Student: Which surface of the target, aspartate 1-decarboxylase, does this 63-residue minibinder cover?

The target sequence is: MNITLLKSKIHRASVTEARLDYIGSISIDEKLLQASGILEYEKVQVVNVNNGARFETYTIATQEEGVVCLNGAAARLAEVGDKVIIMSYADFNEEEAKTFKPKVVFVDENNTATKITNYEKHGAIF

The starting binder is: GPLTYEEQMQRFMQGESFAAFLEGLEADPELEELADYFEHLLEQGATIDELKAEAQKVLEKMQ

Tutor: All structures and outcomes here are computed predictions, untested by experiment. The binder covers strands and an adjoining loop, where the target offers hydrophobic V47, V49, I85 and M87 alongside positively charged K9, R12, R54 and K83.

Student: The first round is E39D. The binder's E39 hydrogen-bonds to target H11, rests against H11 and I85, and forms a salt bridge with R12. Could this replacement cost some grip?

Tutor: Yes, the predicted grip loosens sharply, and no reliable bound arrangement emerges. Aspartate keeps the charge but is one carbon shorter, so reach probably matters. The starting design remains the baseline, our best so far.

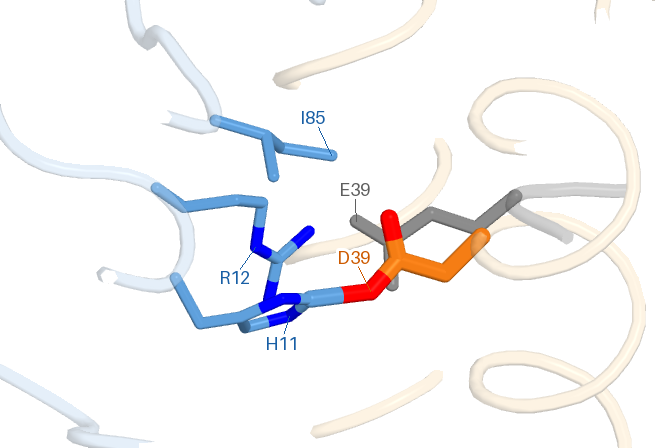
E39D is shown near target H11, R12 and I85, with the old side chain gray, the new one orange and target residues blue. These views use one predicted model apiece and draw its polar contacts as dashes; only those that persist from model to model count as bonds in the text.

Student: Binder S17 touches target N50, while A19 touches V49 and N50 and shares a backbone hydrogen bond with V49. Does S17N+A19L make the binder stick better?

Tutor: Yes, predicted binding improves, and both replacements enter the baseline. L19 keeps alanine's contacts and also reaches target R12 and K83, while binder L22 eases off R12 and N17 only grazes N50. Leucine's broader coverage is the likely benefit, though the pair changes together.

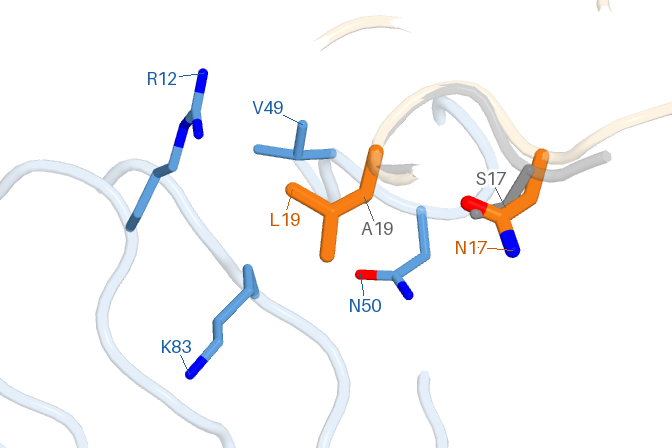
S17N+A19L is shown with target R12, V49, N50 and K83.

Student: E26, in the binder's second helix, forms a salt bridge with target R12. Is binding stronger or weaker with E26D?

Tutor: Much weaker, by prediction, so E26 stays. D26 still bridges to R12, which leaves the loss unexplained by contacts alone. Perhaps the shorter side chain makes that pairing strained.

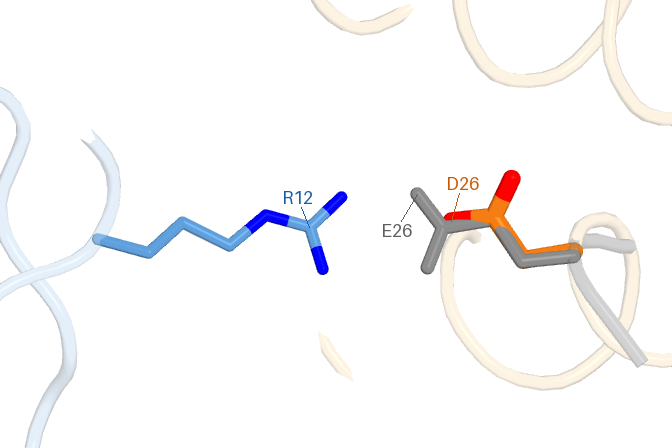
E26D is shown with target R12.

Student: Binder G24 has no lasting target contact, and H40 just brushes H122. Could G24A+H40N loosen the grip?

Tutor: No, the modelled grip stays about as before, and the baseline stands. Neither new residue holds on to the target, suggesting that these positions contribute little directly.

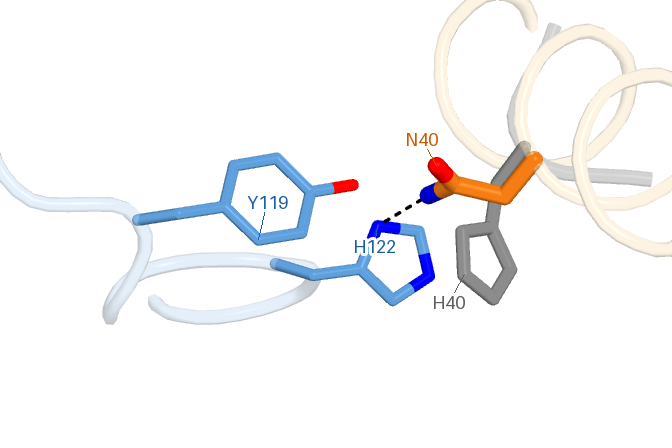
H40N is shown with target Y119 and H122.

Student: K61, in the binder's fourth helix, makes no persistent contact. Does K61M help it stick?

Tutor: No, expected binding stays roughly where it was, and K61 is kept. Methionine finds no partner either, so its hydrophobic side chain apparently adds nothing.

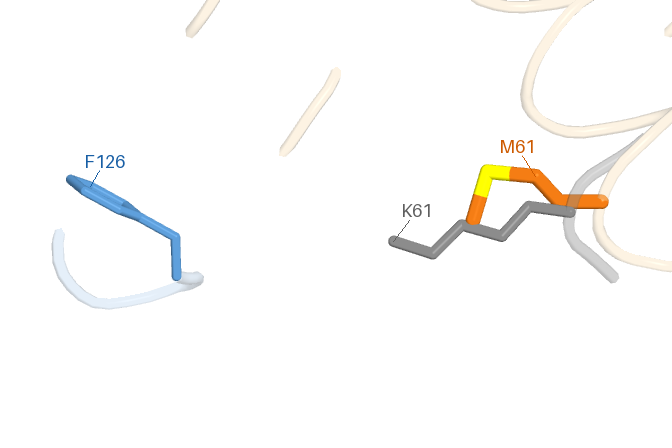
K61M is shown with target F126.

Student: Binder F18 lies against target V49 and bonds backbone to backbone with N50. E43 touches K9, I85 and M87, salt-bridges to K9, makes a backbone hydrogen bond to R54, and sits near the like-charged E120. Is F18V+E43D stronger or weaker?

Tutor: Far weaker in the prediction, and it is dropped. The binder cannot be placed with confidence. Both side chains shrink, plausibly sacrificing hydrophobic cover and reach toward K9, but their effects cannot be separated.

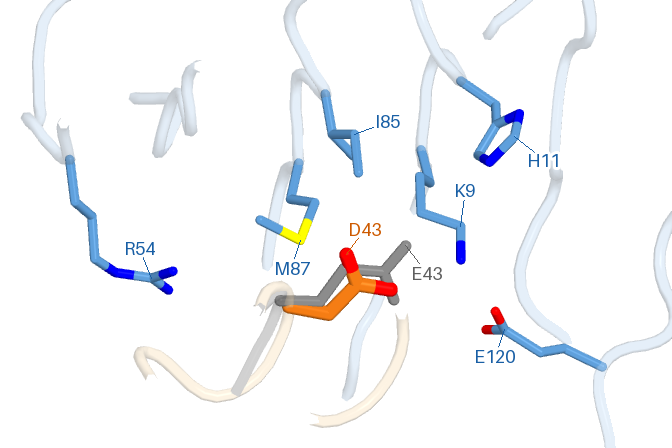
E43D is overlaid on the earlier design's pose, with target K9, H11, R54, I85, M87 and E120.

Student: Binder L19 contacts target R12, V49, N50 and K83, while E33 skims A124. Could L19A+E33Y cost some grip?

Tutor: Yes, the computed grip loosens greatly, so the baseline holds. A19 touches only V49 and N50, and Y33 has no regular partner. Binder L22 returns to R12, but the backbone bonds to V49 and N50 disappear, as does E43's contact with M87. Losing leucine may unsettle the neighboring interface.

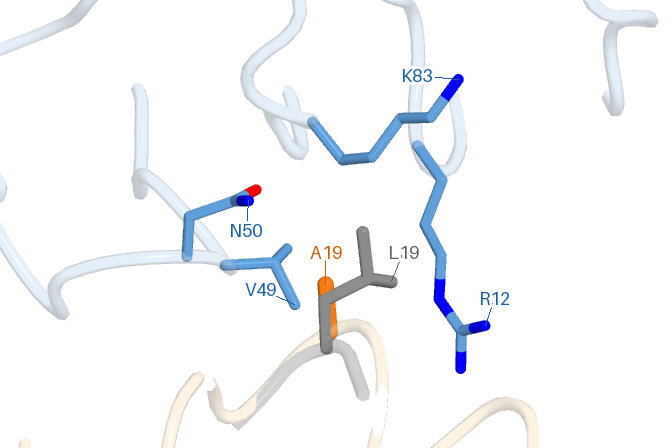
L19A is shown with target R12, V49, N50 and K83.

Student: Binder Q10, in the first helix, lacks a lasting contact, and E33, in the third, only skims target A124. Does Q10N+E33V stick better?

Tutor: Yes, predicted binding improves, and this becomes the baseline. Neither N10 nor V33 consistently touches the target, so the contacts offer no explanation.

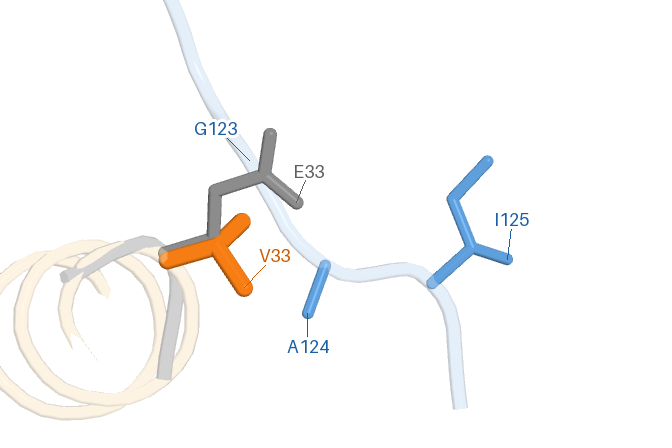
E33V is shown with target G123, A124 and I125.

Student: Binder V33 has no regular partner, while I48 rests on target N51 and G52. Stronger or weaker with V33Y+I48M?

Tutor: Weaker, as modelled, and neither is kept. Y33 grazes target F126, and M48 retains N51 but loses G52. Binder N17 gains a hydrogen bond to the N50 backbone while F18 loses its own. Branched isoleucine may fit this spot better than flexible methionine, though tyrosine could also contribute.

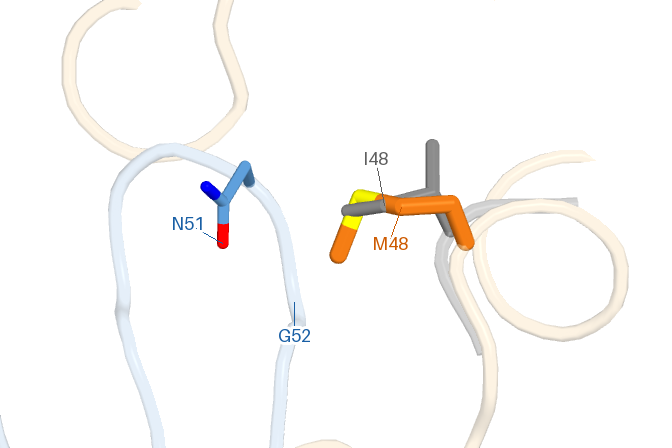
I48M is shown with target N51 and G52.

Student: Binder L19 spans target R12, V49, N50 and K83, and E39 engages H11, R12 and I85. Could L19A+E39D loosen the grip?

Tutor: Yes, the predicted loss is large, and the baseline is unchanged. D39 still bonds to H11 and R12 but no longer nestles against H11 and I85. A19 yields R12 to binder L22, and E43 leaves target M87. Preserving polar bonds seems insufficient when the surrounding fit deteriorates.

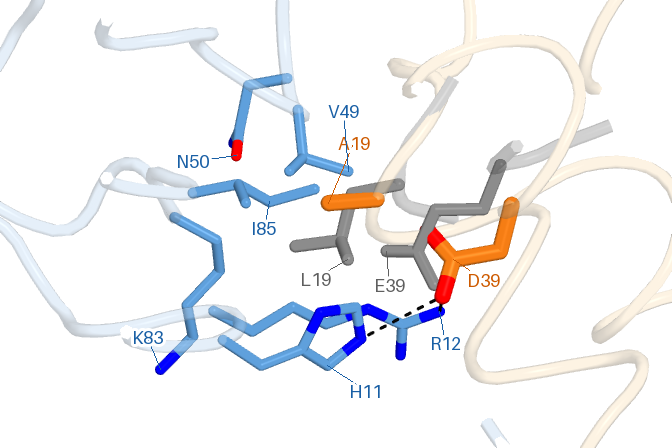
L19A+E39D is shown with target H11, R12, V49, N50, K83 and I85.

Student: Binder F18 covers target V49 and bonds to the N50 backbone, while Q44 brushes R54 and Y89. Does F18D+Q44F improve binding?

Tutor: No, computed binding is far worse, and the pair is discarded. There is no dependable pose to inspect. Putting a charge against hydrophobic V49 would probably be costly, although F44 may share responsibility.

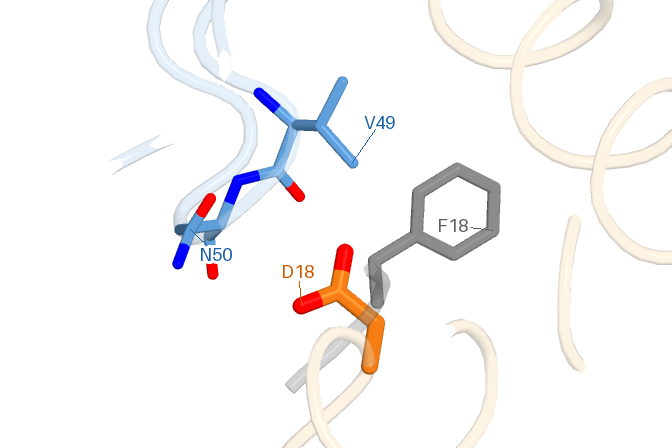
F18D is shown with target V49 and N50.

Student: F18Q+K61D replaces that same ring over target V49, along with the binder's unengaged K61. Stronger or weaker?

Tutor: Much weaker by prediction, again without a trustworthy placement, so the baseline stays. Valine, aspartate and glutamine at position 18 all accompany large losses. That suggests a need for a big hydrophobic side chain, though each comes with a second replacement.

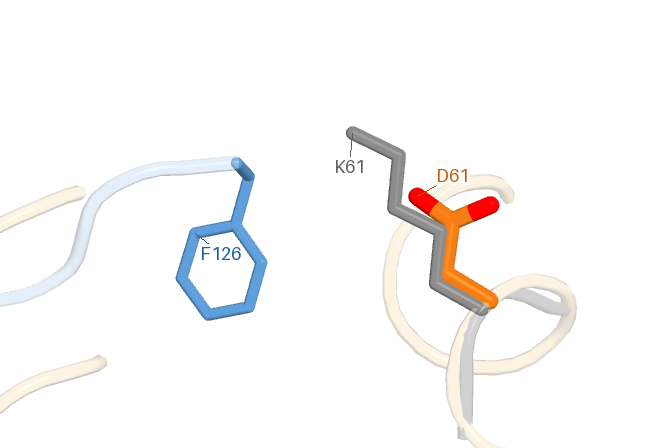
K61D is overlaid on the earlier design's pose, with target F126.

Student: Binder L22 now lightly touches target R12 and V49, and Q44 brushes R54 and Y89. Could L22Q+Q44E cost some grip?

Tutor: Yes, the expected grip loosens, so both are set aside. Q22 grazes only R12, and E44 only R54, without a salt bridge. Leucine may support the hydrophobic edge of the interface, but such faint contacts explain little.

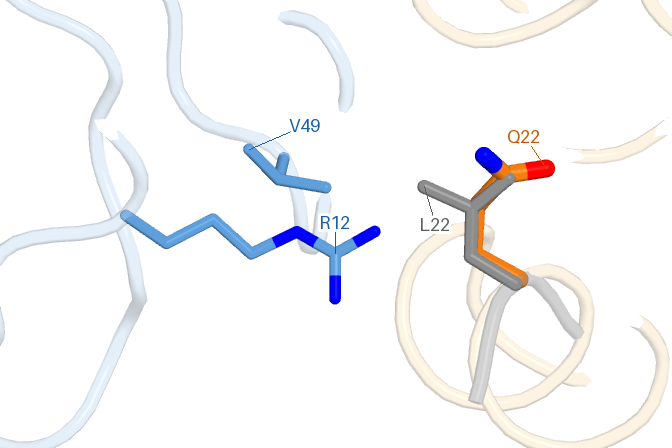
L22Q is shown with target R12 and V49.

Student: Binder N17 now rests against target N50, beside L19 on R12, V49, N50 and K83. Does N17S+L19A, restoring the starting residues, stick better?

Tutor: No, predicted binding is far worse, so N17 and L19 remain. S17 still touches N50, and A19 keeps its V49 backbone bond but loses R12 and K83. Binder L22 regains R12, while F18 loses its bond to N50. Every variant carrying L19A fares badly, which points to leucine's bulk without isolating it.

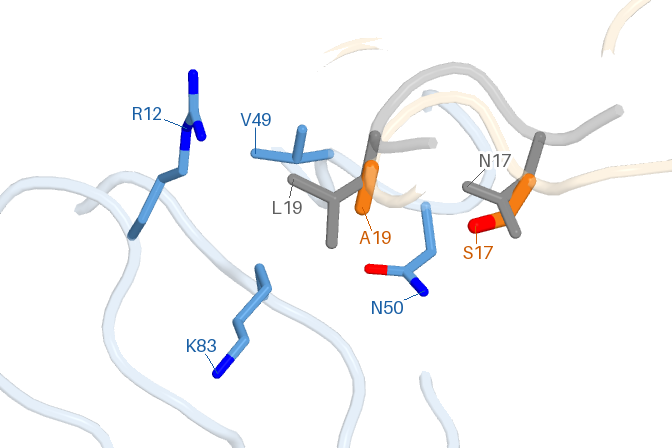
N17S+L19A is shown with target R12, V49, N50 and K83.

Student: Binder E43 pairs with target K9 and lies against I85 and M87, while I48 meets N51 and G52. Is E43L+I48W stronger or weaker?

Tutor: Far weaker, as computed, and it is not retained. L43 touches V47, I85 and M87 and keeps the backbone bond to R54, but cannot salt-bridge to K9. W48 still meets N51 and G52. Binder L22 regains R12, yet L19 leaves N50, and both backbone bonds to the target loop vanish. Lost charge pairing, added bulk or both may shift the binder.

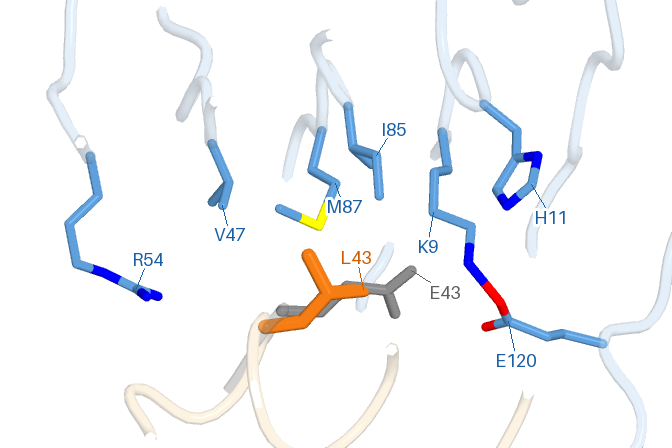
E43L is shown with target K9, H11, V47, R54, I85, M87 and E120.

Student: Binder Q44 makes only glancing contact with target R54 and Y89. Could Q44M loosen the grip?

Tutor: No, the modelled grip is about the same, and Q44 stays. M44 merely skims R54, consistent with a peripheral position.

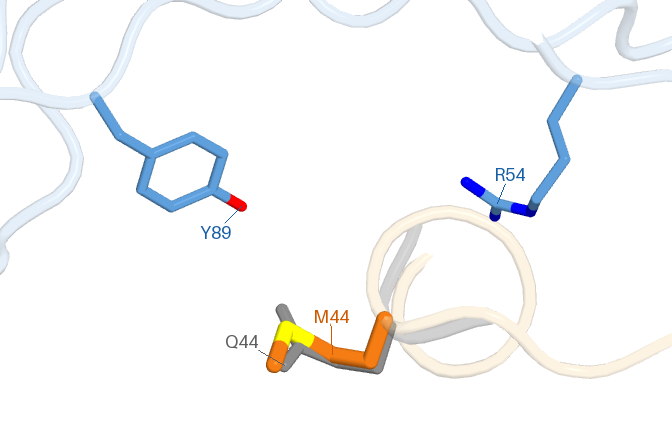
Q44M is shown with target R54 and Y89.

Student: Q8, in the binder's first helix, has no sustained target contact. Does Q8A make it stick better?

Tutor: Yes, predicted binding improves, and Q8A joins the baseline. A8 makes no sustained contact either. Alanine favors helices and might steady the binder's fold, but the contacts cannot confirm that.

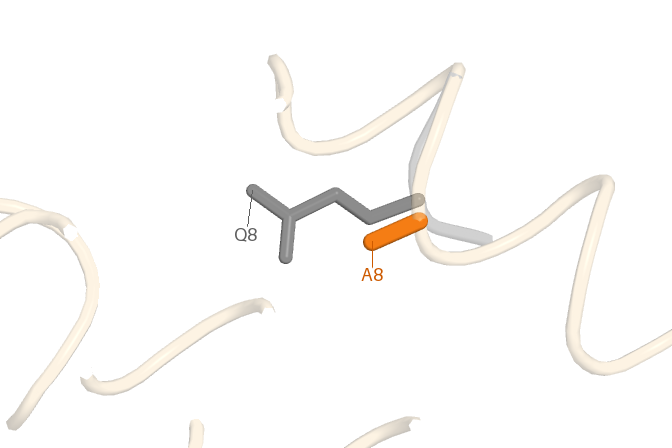
Q8A is shown with no target residue close enough to draw.

Student: Which design is best overall?

Tutor: The one carrying Q8A+Q10N+S17N+A19L+E33V, with a confidently modelled interface and far better predicted binding than the start.

Its sequence is: GPLTYEEAMNRFMQGENFLAFLEGLEADPELEVLADYFEHLLEQGATIDELKAEAQKVLEKMQ

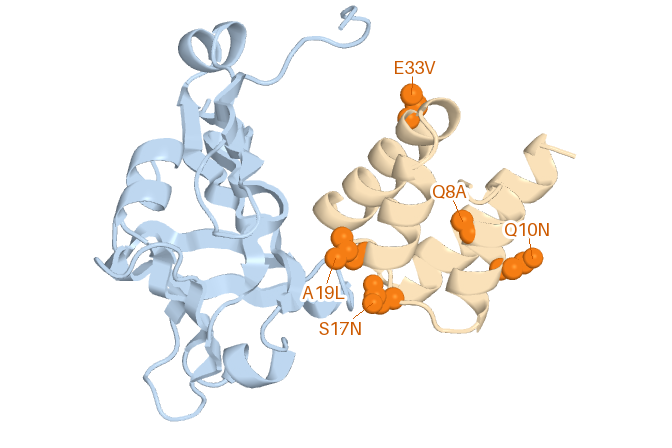
The final complex shows the target in pale blue and the binder in pale orange, with side chains that differ from the start as orange spheres.

Student: What does this target want from a binder?

Tutor: The predictions favor large hydrophobic side chains at binder F18 and L19, covering target V49 while their backbones bond to N50 and V49, with N17 alongside. They also favor glutamates facing the target's positive charges: binder E26 and E39 toward R12, and E43 toward K9. Binder L42 covers target V47 and V49, though it is never varied, and branched I48 appears to suit N51 and G52.

They argue against shortening those glutamates, most directly at 26 and 39, where aspartate alone causes a large predicted loss. Paired replacements also caution against small or polar residues at 18, alanine at 19, glutamine at 22, leucine at 43, and methionine or tryptophan at 48. Away from the interface, they favor A8 and the combination of N10 with V33, for reasons the contacts do not reveal.